Q: An isoleucine on a strand of the target, a bacterial TusA family sulfurtransferase, meets two of the starting nanobody's loops at once. Here are the sequences, numbered sequentially with no antibody scheme.

Target: MSGSIKPNFFLDISSDFCPMTFVKTKLQLQKMASGEILEVKLSEGEPLESVPENVELDGHKIISIKPNGNDSRVLIKKA

Starting nanobody: QVQLQESGGGLVQPGGSLRLSCAASGLPSKYMLHGWFRQAPGKEREFVAMIARIFGRTDYADSVKGRFTISRDNGKNTVYLQMDSLKPEDTAVYYCAAALVYDEDYRPEEYYDSWGQGTQVTVSS

Folding the sequences together gives this model.
């Protein structure tokens, strides 16, 4: 199950606003090798709506999205 | 506590259509996944369709692909399953389900946190 996957990297963007939420996520993914896993902590609302969609448009895969208090944790597999 | 209520089941002739609805009550619609499952007599409950809240992503069991369409309203509290070109093998109790966690492995029923009571769909001449 994807809940047991250990991420290679962690990024906390829960205090960021558009467009920095996706910009920071994209920059982190660019530094990663194919197959590596990034966990992103992001806030509810616009970031949760846009960041996963834009990551998939860039070709990466969303493994899971899990609520965590007032934020969510998104696991991303680098393409 | 979330309650899911299916409606729209019934008896229909082969080739006909039905639209199932799944209304959520009780809690805000924070579910990341909504799914439809079905169980024919003497068979295990099987995945039919899913819709993810955020991506608008949908997926379907091979047996219904091209004939069934999952959708939801703008309020995110009601999910629909449009069933076209119905066949006798579609006869089953249909259950809606919802999960708080999105997972790429969304077909196993154990990932869904909430379930409706089911609505009977019978396709018979």
């Amino acid at each position: 199950m994807s809940g047991s996957i250990k991420p290679n990297f962690f990024l906390d963007i829960s205090s960021d606003f558009c467009p920095m939420t996706f910009v920071k996520t994209k920059l982190q993914l660019q530094k990663m090798a194919s197959g590596e896993i990034l966990e992103v902590k992001l806030s509810e609302g616009e970031p949760l709506e846009s960041v996963p969609e834009n990551v998939e448009l860039d070709g990466h895969k969303i493994i899971s999205i899990k609520p965590n208090g007032n934020d969510s944790r998104v696991l991303i597999k680098k393409a | 506590q979330v309650q899911l209520q299916e409606s729209g089941g019934g008896l229909v002739q082969p080739g006909g259509s039905l639209r199932l609805s799944c209304a959520a009550s009780g809690l805000p619609s924070k579910y990341m996944l909504h799914g439809w499952f079905r169980q024919a007599p003497g068979k295990e409950r099987e995945f039919v369709a899913m819709i993810a809240r955020i991506f608008g992503r949908t997926d379907y069991a091979d047996s219904v692909k091209g004939r069934f369409t999952i959708s939801r309203d703008n309020g995110k509290n009601t999910v629909y399953l449009q069933m076209d070109s119905l066949k006798p093998e579609d006869t089953a109790v249909y259950y809606c389900a919802a999960a708080l966690v999105y997972d790429e492995d969304y077909r196993p029923e154990e990932y869904y946190d909430s379930w409706g009571q089911g609505t009977q769909v019978t396709v018979s001449s």

What surrounds that residue?

A: It is target I65, on a strand running from K61 to P67, beside a helix bearing L48, E49, P52, E53 and E56. The structures are models, and all binding effects are computed estimates that no experiment has tested. Each candidate is compared with the parent, the best design so far.

Q: Binder Y102 in CDR3 lies along target I62 through I65, with a backbone hydrogen bond to I65. What does Y102→F do?

A: Predicted binding is about the same, and the parent stays. Phenylalanine keeps those contacts, so the hydroxyl appears dispensable.

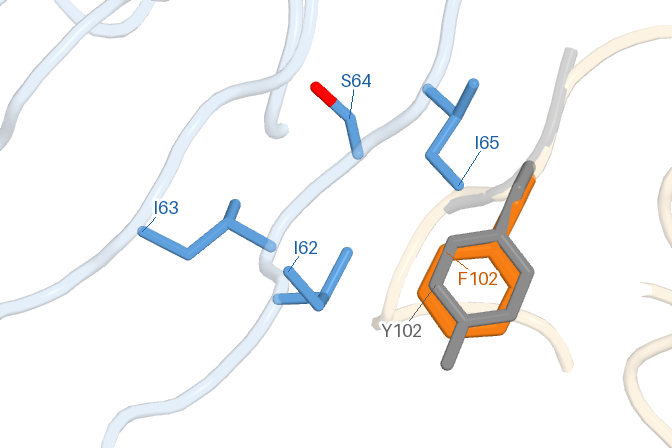
Y102→F beside target I62 through I65, with the old side chain gray, the new one orange and the target blue. The close-ups each come from a single predicted structure, whose polar contacts are dashed; only those that persist from model to model count as bonds in the text.

Q: In CDR2, binder I54 touches target L48 and P52. What about I54→T + Y102→P, which also replaces that tyrosine on the strand?

A: The pair is predicted to impair binding severely, and no reliable pose emerges. Proline lacks a backbone NH for strand pairing, and threonine puts a hydroxyl against nonpolar residues; either could be responsible.

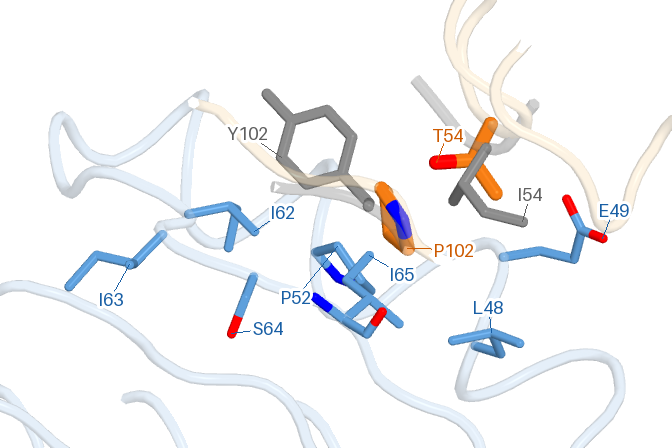
I54→T + Y102→P laid onto the parent's pose, near target L48, P52 and I62 through I65.

Q: Binder E104 forms a salt bridge with target K61 and a backbone hydrogen bond with I63. How does Y102→W + E104→Q fare?

A: It is predicted to bind more weakly. Tryptophan keeps the tyrosine's strand contacts, while glutamine trades the salt bridge for a hydrogen bond. Lost charge and added bulk are both plausible causes.

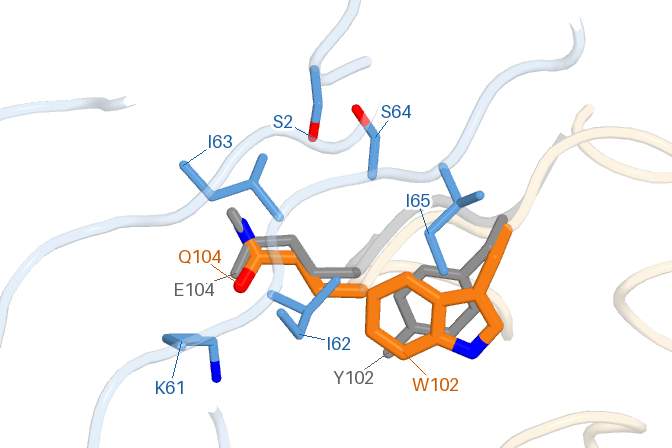
Y102→W + E104→Q beside target K61 through I65.

Q: Binder M32 in CDR1 rests against target L48 and I65. What happens with M32→Y?

A: This change is predicted to impair binding. Tyrosine touches the same residues, so the contacts offer no explanation, though a rigid ring may fit less comfortably.

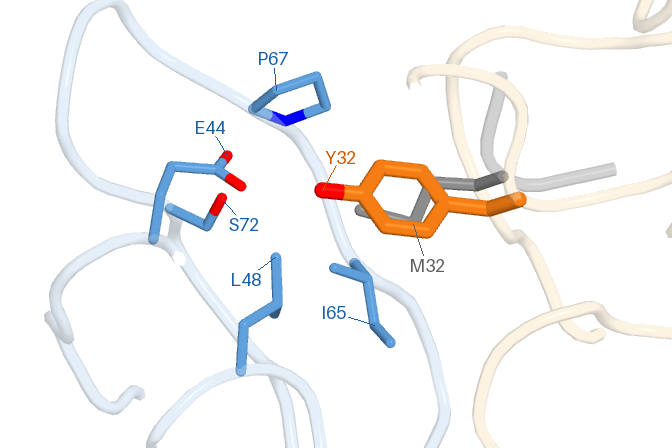
M32→Y near target L48, I65 and P67.

Q: And M32→N, replacing the same methionine?

A: This candidate is predicted to bind more tightly and becomes the parent. Asparagine only grazes target I65 and P67, so added packing cannot account for the gain.

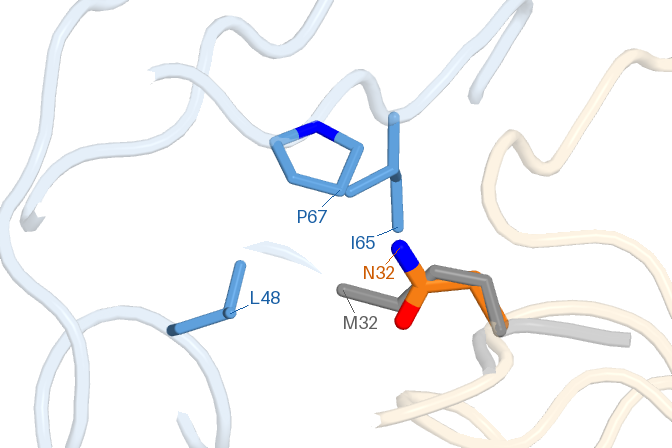
M32→N near target L48, I65 and P67.

Q: Binder I54 now touches target L48, P52 and I65, while L100 in CDR3 skims I65 and P67. What comes of I54→V + L100→K?

A: Together they are predicted to improve binding, and both are carried forward. Valine retains target L48, and lysine stays peripheral. Binder K30 gains a hydrogen bond to the backbone of target G69, and binder N32 settles against target I65. The loops may seat better, but neither change can be credited alone.

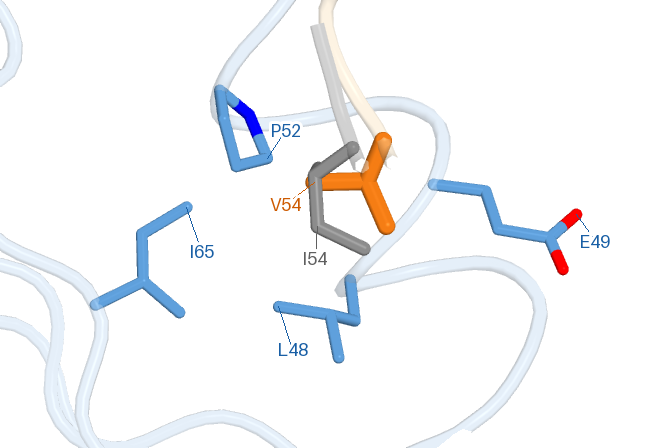
I54→V among target L48, E49, P52 and I65.

Q: Binder F55 in CDR2 spans target P52, E53, E56, I62 and I65. What about F55→I + Y102→F, with Y102 still lining the strand?

A: The combination is predicted to bind more weakly. Isoleucine reaches only target P52 and I62, and F102 loses I62 and I63. Since Y102→F was neutral in an earlier parent, suspicion falls on position 55.

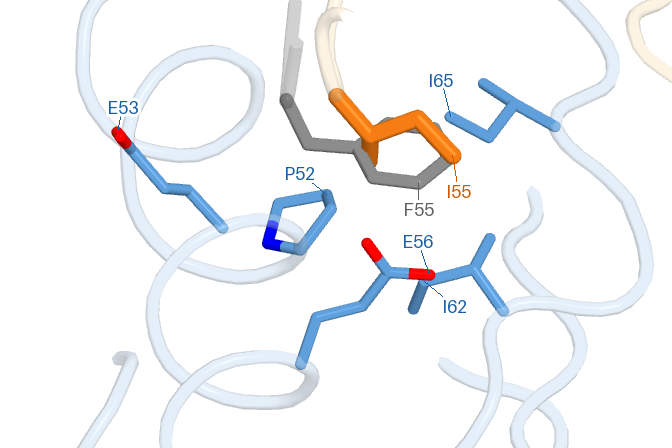
F55→I among target P52, E53, E56, I62 and I65.

Q: What does F55→V do alone at that spot?

A: It is predicted to impair binding. Valine touches only target E56, and is probably too short to bridge helix and strand as the ring does.

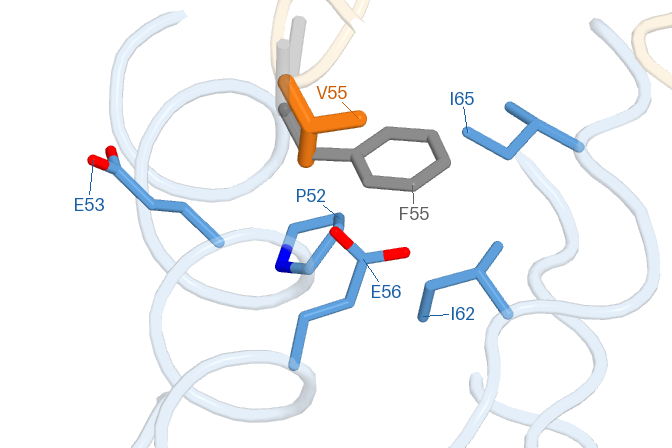
F55→V among target P52, E53, E56, I62 and I65.

Q: Binder N32 sits against target I65, and binder V54 against target L48. How does N32→S + V54→T turn out?

A: It is predicted to bind far more weakly. Serine hardly reaches I65, and threonine still touches L48. A hydroxyl beside that leucine may be costly, but these small contact differences leave so large a drop unexplained.

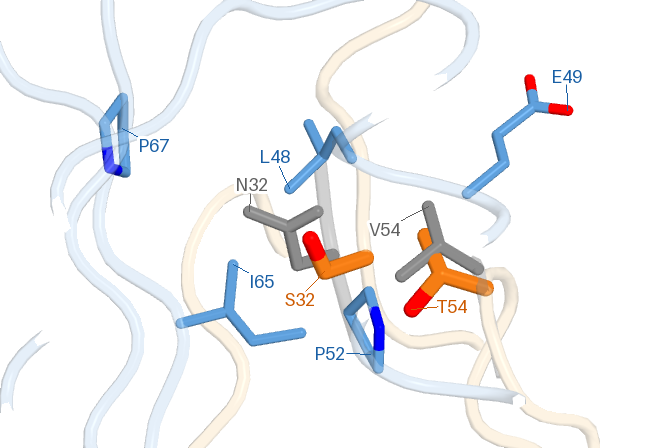
N32→S + V54→T near target L48, E49, P52, I65 and P67.

Q: Returning to binder Y102 along target I62 through I65, what about Y102→L?

A: That is predicted to impair binding. Leucine keeps the backbone hydrogen bond but packs only against I65. Binder D103 gains a salt bridge with target K66, while contacts elsewhere are lost. A flat ring seems to cover this strand better.

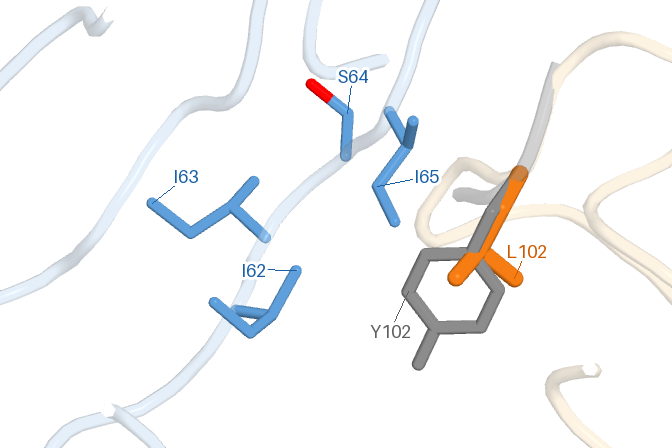
Y102→L beside target I62 through I65.

Q: And Y102→G in the same place?

A: Predicted binding is far weaker, with no dependable pose. Glycine removes the packing surface and probably loosens the backbone that pairs with the strand.

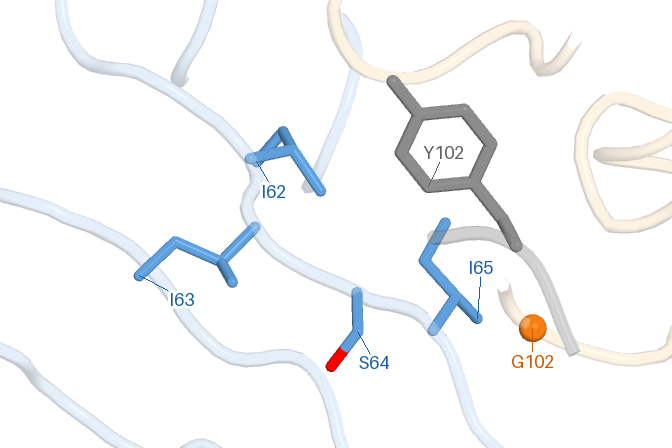
Y102→G beside target I62 through I65.

Q: What does N32→T do to the binder's contact with target I65?

A: The change is predicted to impair binding sharply, although threonine still touches I65. Contacts shift elsewhere, with binder E104 no longer packing against target K61, but they do not explain the size of the loss. Being small and polar is evidently insufficient at position 32.

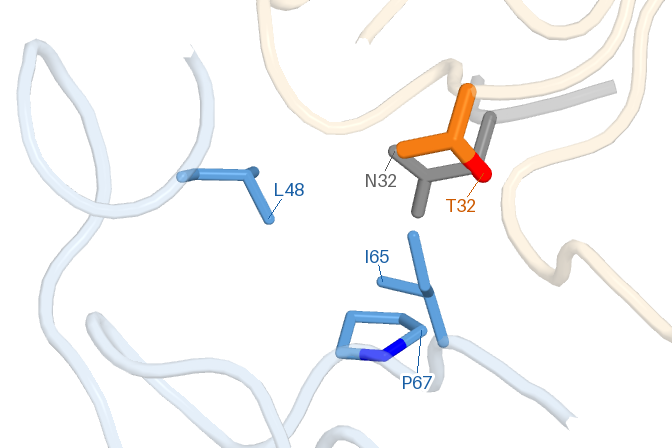
N32→T near target L48, I65 and P67.

Q: Binder S29 in CDR1 just brushes target E44. What about S29→G?

A: Predicted binding is essentially unchanged, so the parent stays. Glycine makes no lasting contact, and the hydrogen bond from binder K30 to target G69 disappears. Both contacts seem to matter little.

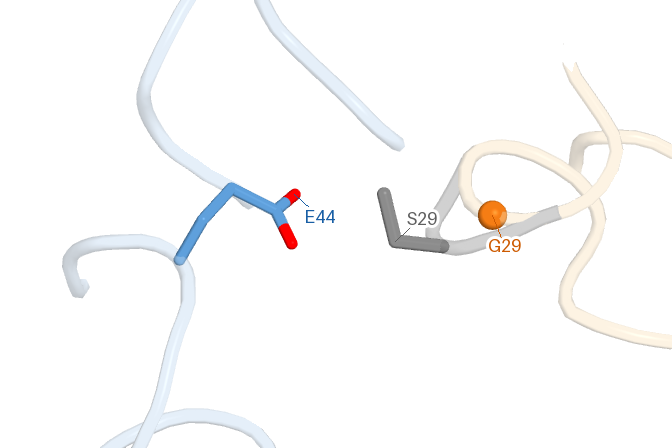
S29→G near target E44.

Q: Binder Y111 in CDR3 lies against target M1 and hydrogen bonds to its backbone. How does Y111→I compare?

A: It is predicted to bind about as well, and is not kept. Isoleucine preserves the packing without the hydrogen bond, suggesting that nonpolar contact suffices at the target's terminus.

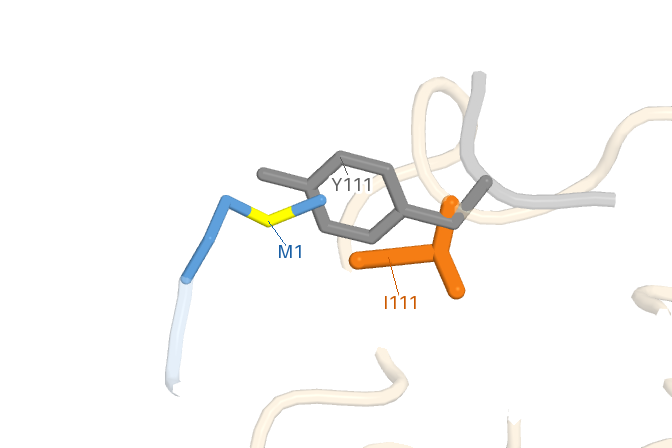
Y111→I beside target M1.

Q: Binder R57 in CDR2, initially salt-bridged to target E56, now only grazes it. What follows from R57→P?

A: The candidate is predicted to bind more weakly. Proline has no steady contact with the target. It may distort the loop carrying binder F55, or lose a useful positive charge near the acidic helix.

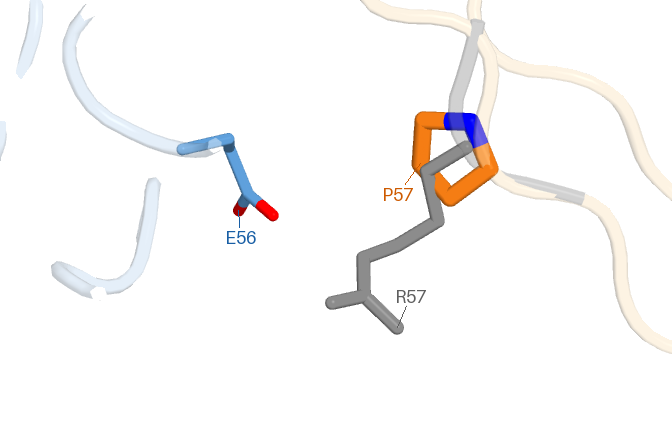
R57→P near target E56.

Q: Binder F55 bridges helix and strand, and binder E104 pairs with target K61. What about F55→E + E104→R?

A: They are predicted to impair binding drastically, leaving no trustworthy pose. In the parent's arrangement, glutamate would face target E53 and E56, and arginine would face K61. Repulsion at either site, or loss of the ring, could be the cause.

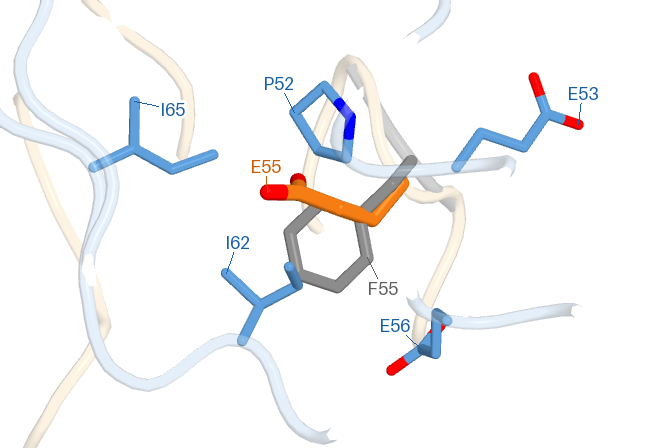
F55→E laid onto the parent's pose, among target P52, E53, E56, I62 and I65.

Q: Binder G56 in CDR2 has no stable contact with the target. What does G56→S do?

A: It is predicted to improve binding and joins the parent. Serine hydrogen bonds to target E53 through both side chain and backbone. These donors suit a carboxylate and probably anchor the loop to the helix.

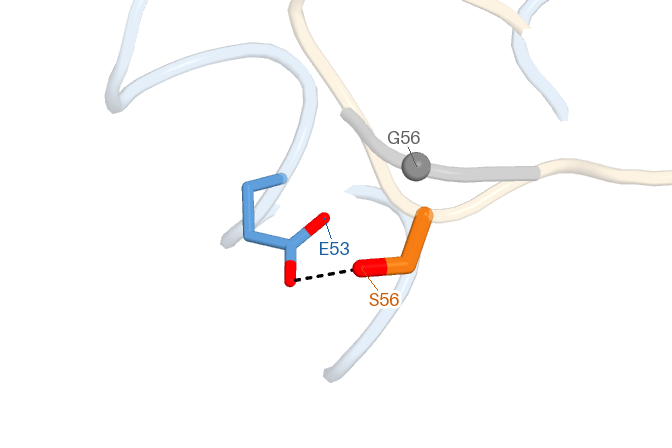
G56→S beside target E53.

Q: Binder K100 lightly touches target I65 and P67. And K100→R?

A: The prediction shows no real difference, so lysine stays. Arginine is just as peripheral, and either long, positive side chain seems acceptable.

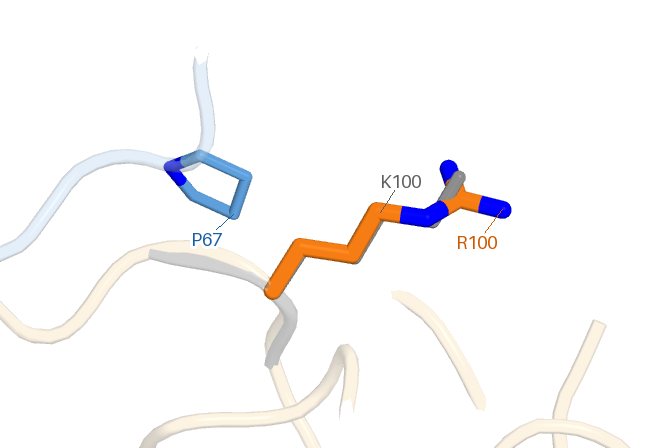
K100→R near target P67.

Q: Binder V54 rests on target L48 and E49, and binder S56 bonds to target E53. What about V54→A + S56→D?

A: This pair is predicted to bind more weakly. Alanine touches target P52 instead, while aspartate keeps the backbone bond but brings negative charge close to E53. Reduced packing and repulsion may both contribute.

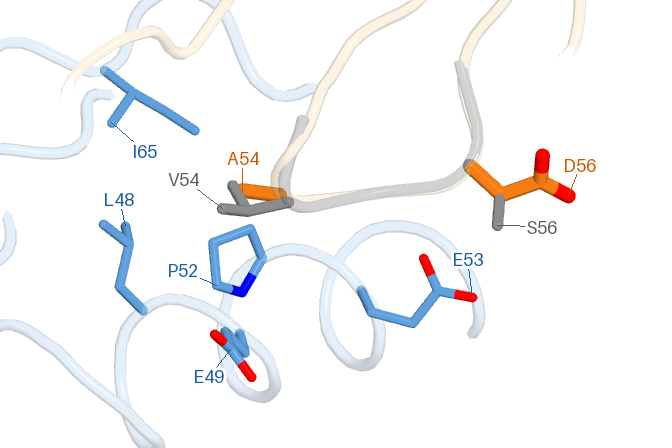
V54→A + S56→D near target L48, E49, P52, E53 and I65.

Q: Which design comes out best overall?

A: The one carrying M32→N + I54→V + G56→S + L100→K. It is predicted to bind far more tightly than the start, with a confidently modeled interface.

Final nanobody: QVQLQESGGGLVQPGGSLRLSCAASGLPSKYNLHGWFRQAPGKEREFVAMIARVFSRTDYADSVKGRFTISRDNGKNTVYLQMDSLKPEDTAVYYCAAAKVYDEDYRPEEYYDSWGQGTQVTVSS

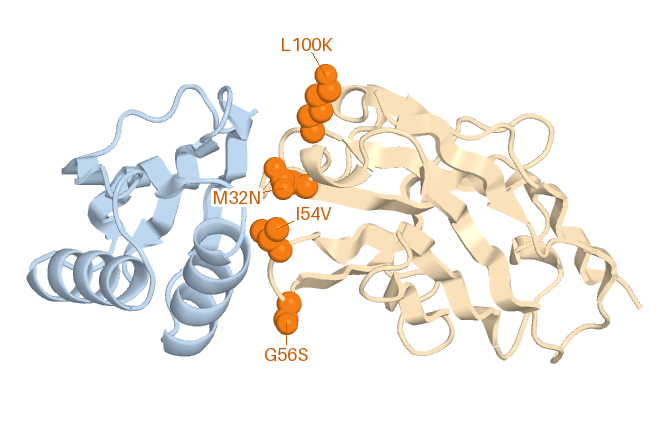
The final complex, with the target pale blue, the binder pale orange and side chains that differ from the start as orange spheres.

Q: What does this target want from a binder?

A: The predictions favor CDR3 paired with the target strand through backbone hydrogen bonds, from binder 102 to target I65 and binder 104 to target I63. Position 102 suits tyrosine, or phenylalanine where tested alone. Glutamate at 104 complements target K61, though it is only ever changed in pairs. Binder V101, D103 and Y111 cover the target's N-terminus, with isoleucine also tolerated at 111.

On the helix side, they favor binder F55 spanning target P52, I62 and I65, a compact nonpolar residue at 54 against target L48, and S56 donating hydrogen bonds to target E53. Binder R53 adds a salt bridge to target E49. Asparagine does best at binder 32, for unclear reasons, while 29 and 100 allow some latitude.

They disfavor smaller aliphatic replacements for the rings at binder 55 and 102, glycine at 102, proline at 57, and tyrosine or threonine at 32. Paired changes also suggest avoiding threonine at 54, proline at 102, acidic residues facing the helix's glutamates, and positive charge facing target K61.